# Reading mutations in a nanobody against a Coprothermobacter DNA-binding protein

The target is a DNA-binding protein from Coprothermobacter, possibly just one domain of it. The site is mostly helical, with hydrophobic residues (Tyr10, Tyr32, Leu33, Val39, Leu57, Val61) among charged ones (Lys6, Arg50, Asp58), next to the N-terminal Met1, Val2 and Asp3. These positions count sequentially along the chain, as do the nanobody's, with no antibody numbering scheme.

All structures and binding outcomes here are computed, and none has been measured.

Target sequence: MVDKEKVDRYVRLLDLYGKLLGKTEYEVAQAYLYYGLSVIEIASQRGTSRQAVAKQLDSAVRKLEQIEENVGFLRFVDCIVDELPEPEKQRVMRILEEN

Starting nanobody: QVQLVESGGGLVQTGGSLRLSCAASGRIDDDYAMGWFRQAPGKEREFVSSIYWSDGKAFYANSVKGRFTISRDNAKNTVYLQMNSLKAEDTAVYYCAASQSTFGFQEEEEFYSYWGQGTQVTVSS

Predicted complex (target, then binder):
Amino acid sequence: MVDKEKVDRYVRLLDLYGKLLGKTEYEVAQAYLYYGLSVIEIASQRGTSRQAVAKQLDSAVRKLEQIEENVGFLRFVDCIVDELPEPEKQRVMRILEEN
Amino acid sequence: QVQLVESGGGLVQTGGSLRLSCAASGRIDDDYAMGWFRQAPGKEREFVSSIYWSDGKAFYANSVKGRFTISRDNAKNTVYLQMNSLKAEDTAVYYCAASQSTFGFQEEEEFYSYWGQGTQVTVSS
Repeated sequence: MVDKEKVDRYVRLLDLYGKLLGKTEYEVAQAYLYYGLSVIEIASQRGTSRQAVAKQLDSAVRKLEQIEENVGFLRFVDCIVDELPEPEKQRVMRILEEN
Repeated sequence: QVQLVESGGGLVQTGGSLRLSCAASGRIDDDYAMGWFRQAPGKEREFVSSIYWSDGKAFYANSVKGRFTISRDNAKNTVYLQMNSLKAEDTAVYYCAASQSTFGFQEEEEFYSYWGQGTQVTVSS
């Protein structure tokens, strides 16, 4: 994705909420966001249409944003981490990456 | 609905410049992204550039960064692509496209709902 700020946000939301997605949505989102595959490449690998992959990506990010709107955990982490001393900041970041 | 009409294509020598225009008819809301794609013979259509209608934030394919500039004129409902330092590799049909997407998939053509007919750009030596 050319919008690096959006990529960064969606990766963080996927880290937090990815297990709340449907199986196919999660796998497609991982392929696109974590592994950098294009819509065409994902469609080829999964044996599905490009339109189906695009729909699944749209559904995934809409769900991730809706969960964040309702739960606000990313917003909470950002507020807390910015206020932490460097050692605690690194500890929190490691915990988020492992989950 | 939105209708898009491109203009400004033509024949130009290597190193030259062209300015493409895309006039939109119909309502363009603040959440739209406008984009340019291109397709050379025998190749897949590829992303060139996009711009958010609301704030004018622009994005570019690596192959055109520093040479192409996308802009918009809200009053004229028009998007422009200024193409400088043109190369033979830039020869293609250029398409204007519109997406009502708030999710940043500007480089994926499947997220664009409205397309122009295309305008030919030919770069010769």

Every mutation is in the binder. Each variant is compared with the reference, meaning the best design so far.

## 1. Phenylalanine 59 to histidine, glutamine 106 to tyrosine, phenylalanine 111 to asparagine

One would expect this variant to bind more weakly than the reference. Phe59 in CDR2 rests on the target's Val2 and Asp3, which Gln106 in CDR3 only grazes, while Phe111 in CDR3 covers target Ala54, Leu57 and Asp58. The variant docks differently, and none of the replacements keeps a stable contact. Losing hydrophobic surface is a plausible cause, but no single mutation can be blamed.

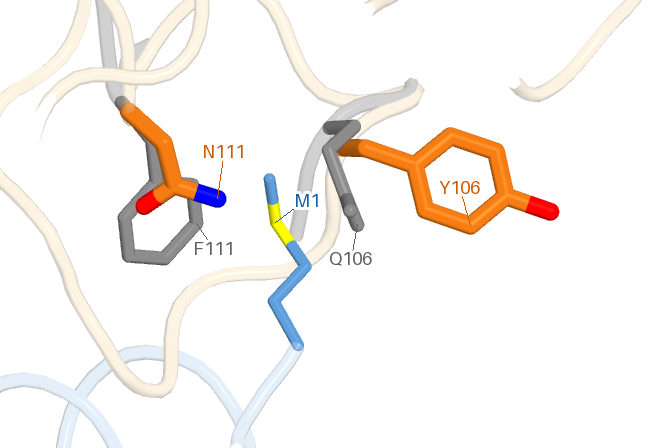
Phenylalanine 111 to asparagine and glutamine 106 to tyrosine with target Met1, the old binder overlaid on the new pose (old side chains gray, new orange, target blue). These views use one predicted model apiece and draw its polar contacts as dashes; only those that persist from model to model count as bonds in the text.

## 2. Glutamate 108 to lysine

Lysine 108 versus the reference, in predicted binding: a large advantage to the reference. Glu108 in CDR3 hydrogen bonds to the target's Tyr32 and lies against that ring and Val39. With lysine, no reliable binding arrangement emerges. Lysine cannot accept a hydrogen bond, which may be what this spot requires.

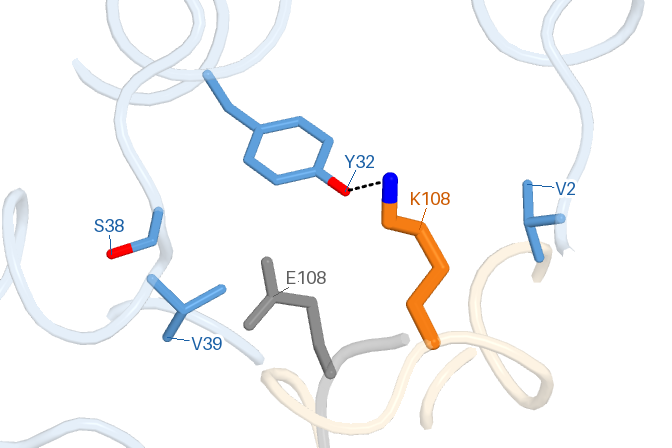
Glutamate 108 to lysine, with target Val2, Tyr32, Ser38 and Val39.

## 3. Glutamine 106 to tyrosine

On its own, this mutation is expected to weaken binding greatly. Tyr106 settles against the target's Met1 and Val2, and binder Tyr52 and Gly104 also gain contacts. However, binder Phe47 and Phe59 lose target Val2, and Phe103 loses its backbone hydrogen bond to target Tyr10. The ring seems to make its contacts at the expense of existing ones.

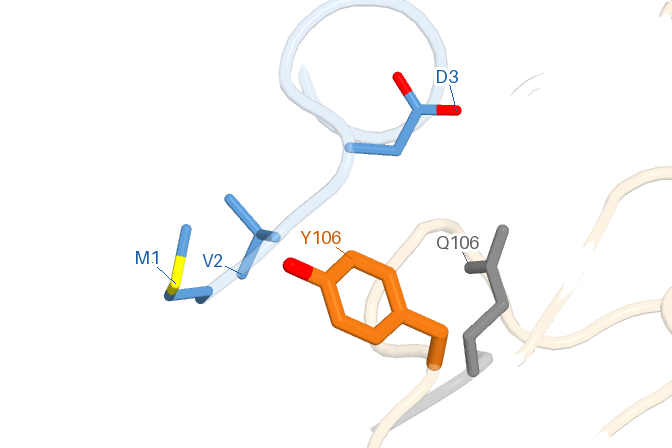
Glutamine 106 to tyrosine, with target Met1, Val2 and Asp3.

## 4. Phenylalanine 59 to lysine

The short version for lysine 59: likely much worse binding. A positive charge near the target's Asp3 sounds attractive, yet the complex can no longer be placed with confidence. The flat ring covering target Val2 and Asp3 probably matters more than a possible salt bridge.

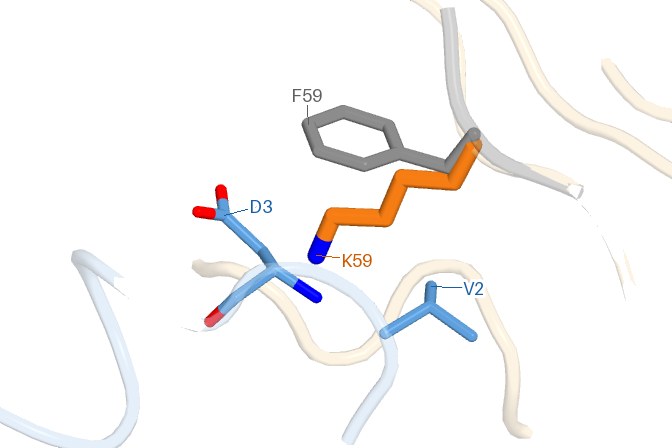
Phenylalanine 59 to lysine, overlaid on the earlier pose, with target Val2 and Asp3.

## 5. Tyrosine 52 to asparagine, phenylalanine 103 to tyrosine, phenylalanine 105 to valine

With these mutations, the modelled binder holds the target far less firmly. In the reference, Tyr52 in CDR2 hydrogen bonds to target Asp3. In CDR3, Phe103 touches target Tyr10, Val61 and Arg62, and Phe105 touches Met1, Tyr32, Leu57 and Val61. The variant has no trustworthy pose. Shrinking Phe105 could leave a hydrophobic gap, though its effect cannot be separated from the others.

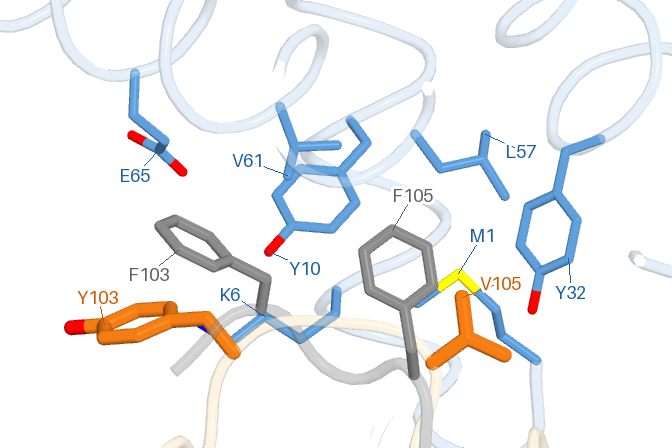
Phenylalanine 103 to tyrosine and phenylalanine 105 to valine, overlaid on the earlier pose, with target residues including Tyr10, Tyr32, Leu57 and Val61.

## 6. Phenylalanine 103 to leucine, glutamate 108 to leucine, phenylalanine 111 to isoleucine

Computationally, this variant binds unfavorably compared with the reference. Leu103 gives up the old ring's contacts and only brushes target Lys6, while Ile111 hardly reaches target Ala54. Leu108 stays against target Tyr32 and Val39 but cannot hydrogen bond. Although binder Phe105 picks up target Tyr10, these aliphatic side chains together appear to be poor substitutes.

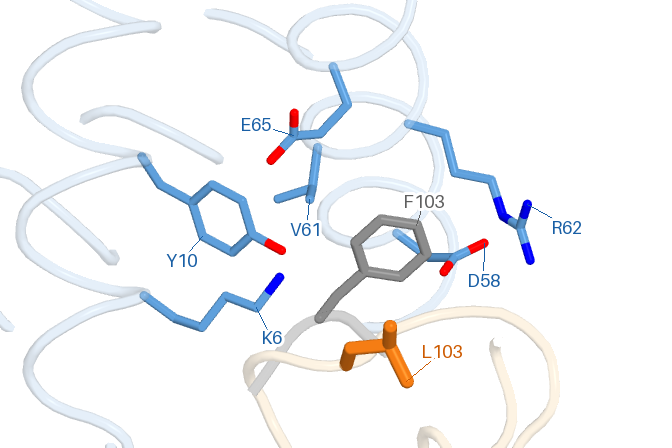
Phenylalanine 103 to leucine, with target Lys6, Tyr10, Val61 and Arg62.

## 7. Phenylalanine 111 to lysine

One would expect the lysine 111 variant to bind far more weakly than the reference. The ring over target Ala54, Leu57 and Asp58 is gone, and no convincing pose remains. Despite the nearby aspartate, this patch apparently needs broad nonpolar cover.

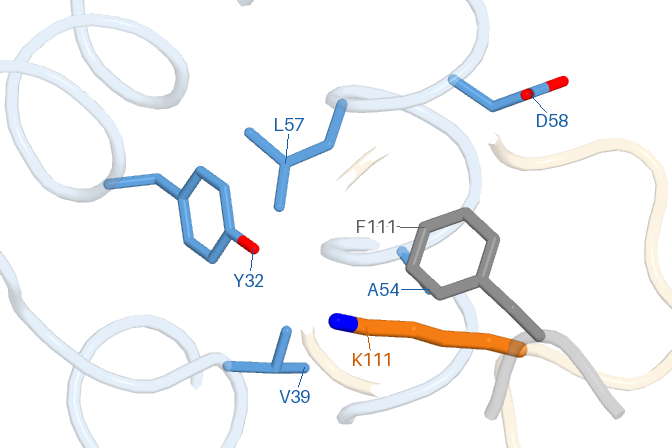
Phenylalanine 111 to lysine, with target Ala54, Leu57 and Asp58.

## 8. Glutamate 107 to serine

Serine 107 versus the reference, in predicted binding: advantage to the variant. Glu107 in CDR3 lies against the target's Met1 and Val2 and hydrogen bonds to their backbone, whereas serine just skims Val2.

The pose shifts. Binder Gln100 gains a backbone hydrogen bond to target Arg62, and Thr102 trades its bond to target Lys6 for bonds to Tyr10 and Asp58. Binder Phe103 loses its bond to Tyr10, and Phe47 leaves Val2. Removing the glutamate may let the loop seat better, or ease repulsion near target Asp3. This variant becomes the reference.

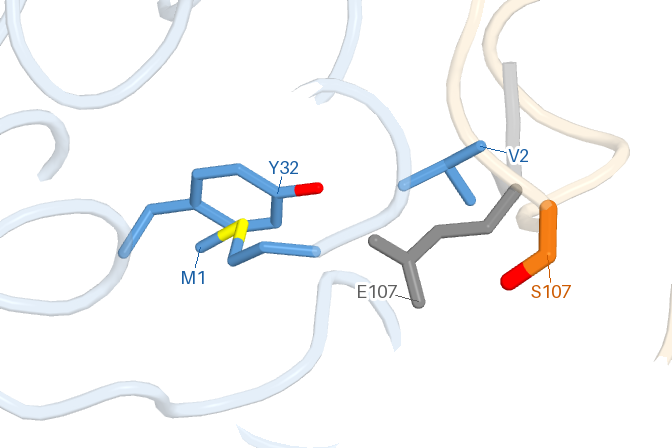
Glutamate 107 to serine, with target Met1, Val2 and Tyr32.

## 9. Tyrosine 32 to tryptophan, phenylalanine 103 to asparagine, serine 107 to arginine

This combination is expected to improve binding. The binder's own residue 32, in CDR1, makes no lasting contact before or after, while Arg107 now rests on target Val2.

In the shifted reference, Phe103 sits among target Tyr10, Tyr32, Leu33, Leu57, Asp58 and Val61. Asn103 instead hydrogen bonds to Asp58 and makes a backbone bond to Tyr10, and binder Phe105 takes up target Tyr32 and Leu33. Binder Thr102 returns to Lys6, and the bonds it and Gln100 gained in variant 8 disappear. The two rings may have been competing for one hydrophobic patch. Credit belongs to the set, and all three mutations carry forward.

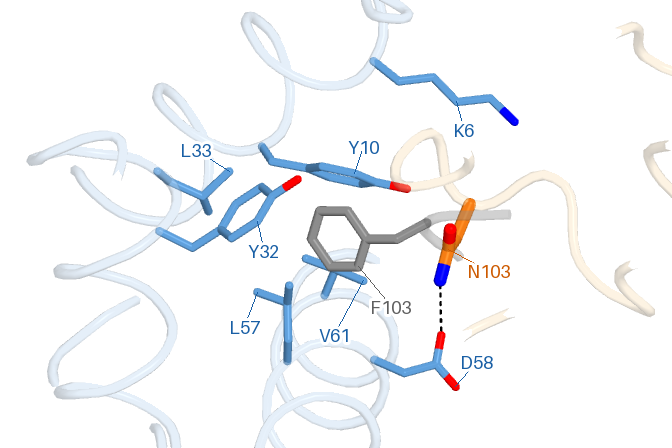
Phenylalanine 103 to asparagine, with target Tyr10, Tyr32, Leu33, Leu57, Asp58 and Val61.

## 10. Asparagine 103 to phenylalanine

The short version for this reversion: likely much worse binding. Phe103 keeps the backbone bond to target Tyr10 and touches Tyr10, Val61 and Arg62. But the hydrogen bond to target Asp58 goes, and binder Phe105 loses target Leu33. This isolates position 103: in this background, a small polar side chain seems to suit both Asp58 and the placement of Phe105.

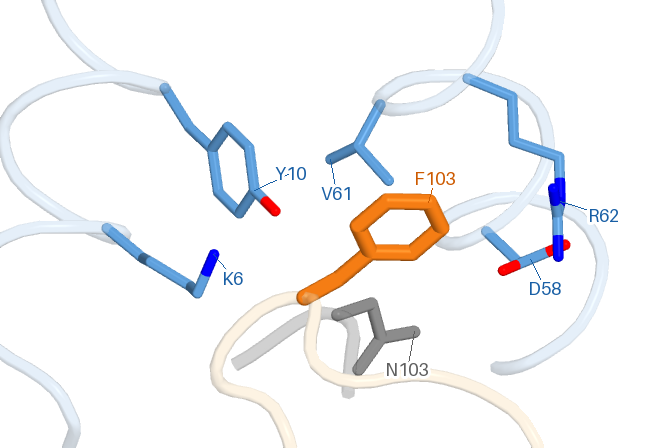
Asparagine 103 to phenylalanine, with target Tyr10, Asp58, Val61 and Arg62.

## 11. Phenylalanine 111 to lysine, in the current reference

With lysine 111, the binder is predicted to hold the target far less firmly. Phe111 still covers target Ala54, Leu57 and Asp58 in the reference, and replacing it again leaves no dependable pose. The same result in both backgrounds suggests that this ring is an anchor.

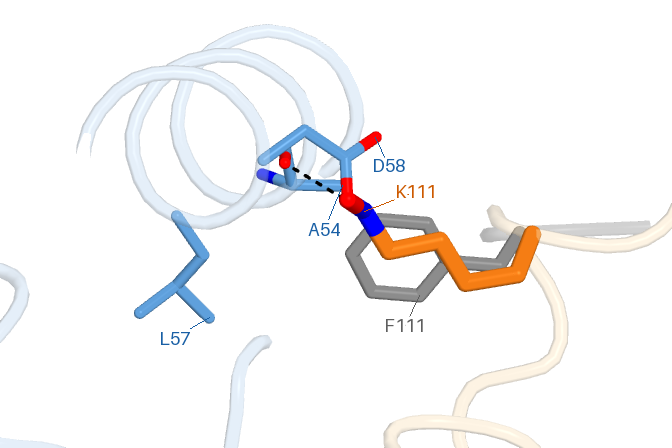
Phenylalanine 111 to lysine, with target Ala54, Leu57 and Asp58.

## 12. Threonine 102 to glutamate

Computationally, the binder carrying glutamate 102 compares very unfavorably with the reference. This CDR3 position makes a backbone hydrogen bond to target Lys6 with either side chain, and no salt bridge appears. The contacts do not explain the drop.

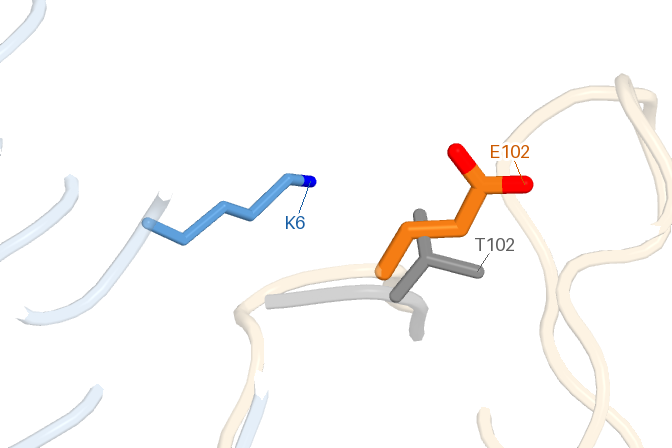
Threonine 102 to glutamate, with target Lys6.

## 13. Tyrosine 52 to glutamine

One would expect the glutamine 52 variant to bind more weakly than the reference. Tyr52 both leans on and hydrogen bonds to target Asp3, while glutamine makes no consistent contact. Binder Lys57 loses its salt bridges to target Asp3 and Glu5, and Thr102 loses Lys6. New contacts, from binder Glu44 to target Arg50 and Lys57 to Val2, apparently do not compensate. The rigid ring may steady this whole edge.

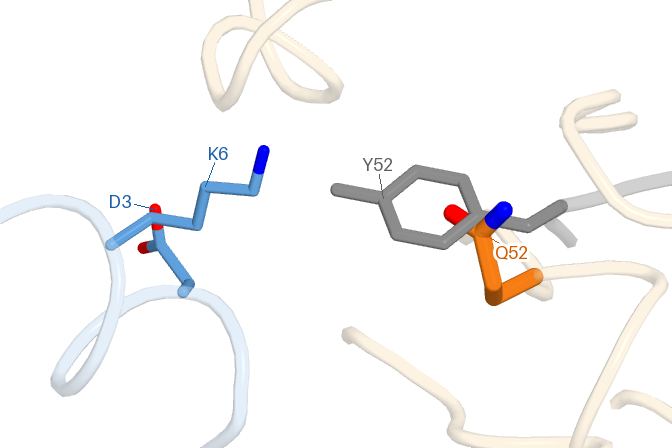
Tyrosine 52 to glutamine, with target Asp3 and Lys6.

## 14. Glutamate 108 to tyrosine

Tyrosine 108 versus the reference, in predicted binding: a large advantage to the reference. The ring still touches target Tyr32 and Val39, but loses glutamate's hydrogen bonds to Tyr32 and the Val39 backbone. Binder Glu109 also loses its salt bridge to target Arg50, and Phe105 loses Leu33, with some new packing elsewhere. Together with the lysine and leucine variants, this suggests that the carboxylate's hydrogen bonds matter here.

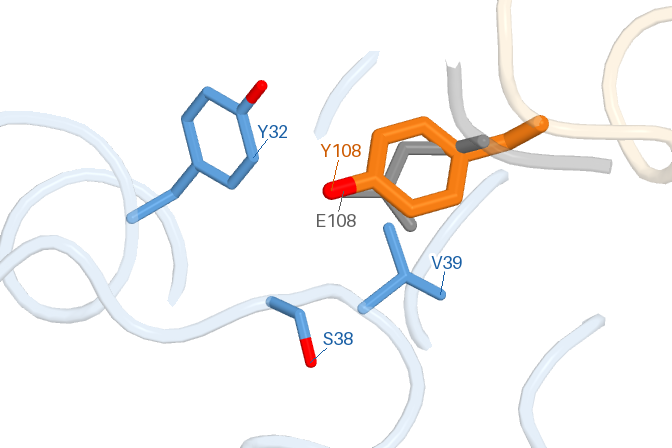
Glutamate 108 to tyrosine, with target Tyr32, Ser38 and Val39.

## 15. Glycine 104 to isoleucine

This mutation is expected to leave binding about as it is. Gly104 in CDR3 lightly touches target Asp3, Lys6 and Val7, whereas isoleucine nestles against Lys6, Val7 and Tyr10. Binder Asn103 rearranges its contact with Tyr10 and Glu44 reaches target Arg50, but Lys57 loses Glu5 and Thr102 loses Lys6. Gains and losses seem to cancel, so the reference keeps glycine.

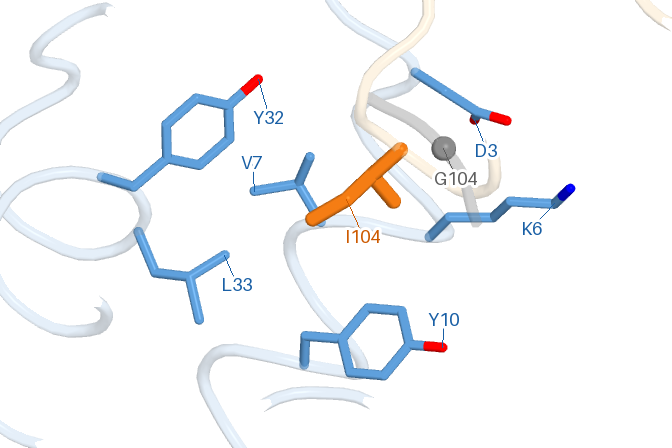
Glycine 104 to isoleucine, with target Asp3, Lys6, Val7 and Tyr10.

## 16. Lysine 57 to tyrosine, asparagine 103 to phenylalanine, arginine 107 to tyrosine

The short version for this trio: likely much worse binding. Tyr57 in CDR2 only grazes target Asp3, forfeiting lysine's salt bridges to Asp3 and Glu5. Phe103 swaps asparagine's hydrogen bonds for the hydrophobic patch around target Tyr10 and Leu33, while Tyr107 stays on Val2. Binder Tyr52 loses Asp3 and Phe59 loses Val2. Trading polar contacts for rings appears costly, though only the position 103 mutation has been tested alone.

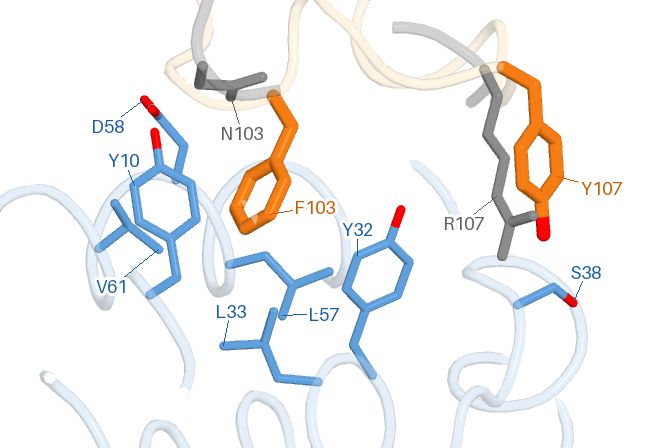
Asparagine 103 to phenylalanine and arginine 107 to tyrosine, with target residues including Tyr10, Tyr32, Leu33 and Asp58.

## What this target wants

The best design is variant 9, carrying Trp32, Asn103 and Arg107. It is predicted to bind far better than the start, with a confidently modelled interface.

Final nanobody: QVQLVESGGGLVQTGGSLRLSCAASGRIDDDWAMGWFRQAPGKEREFVSSIYWSDGKAFYANSVKGRFTISRDNAKNTVYLQMNSLKAEDTAVYYCAASQSTNGFQREEEFYSYWGQGTQVTVSS

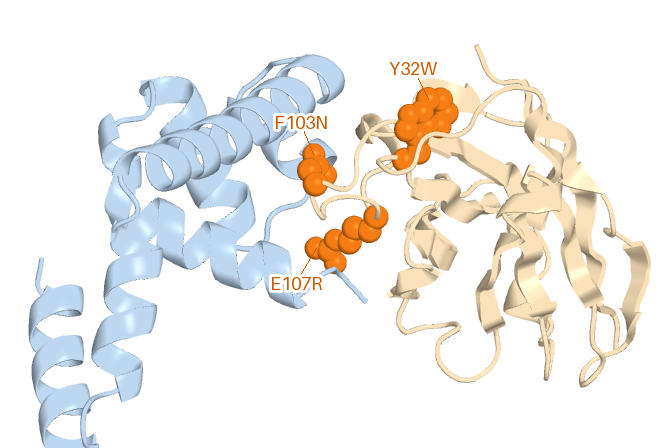
The final complex, target pale blue and binder pale orange, with side chains that differ from the start as orange spheres.

The predictions favor aromatic cover from CDR3: Phe111 on target Ala54, Leu57 and Asp58, and Phe105 among target Tyr10, Tyr32, Leu33, Leu57 and Val61. Beside these rings they favor precise polar contacts, with Asn103 bonding to target Asp58 and Glu108 to target Tyr32 and the Val39 backbone. Binder Glu109 and Glu110 pair with target Arg50, although neither is tested by mutation.

At the target's N-terminus, the favored CDR2 keeps Tyr52 on Asp3, Phe59 on Val2 and Lys57 paired with Asp3 and Glu5. Binder position 107 does better without its glutamate, and position 104 tolerates isoleucine without gain.

The predictions argue against lysine at binder positions 59, 108 and 111, glutamate at 102, tyrosine at 106 or 108, and restoring phenylalanine at 103. A nearby opposite charge or extra packing is not enough to justify a mutation that disturbs the contacts already in place.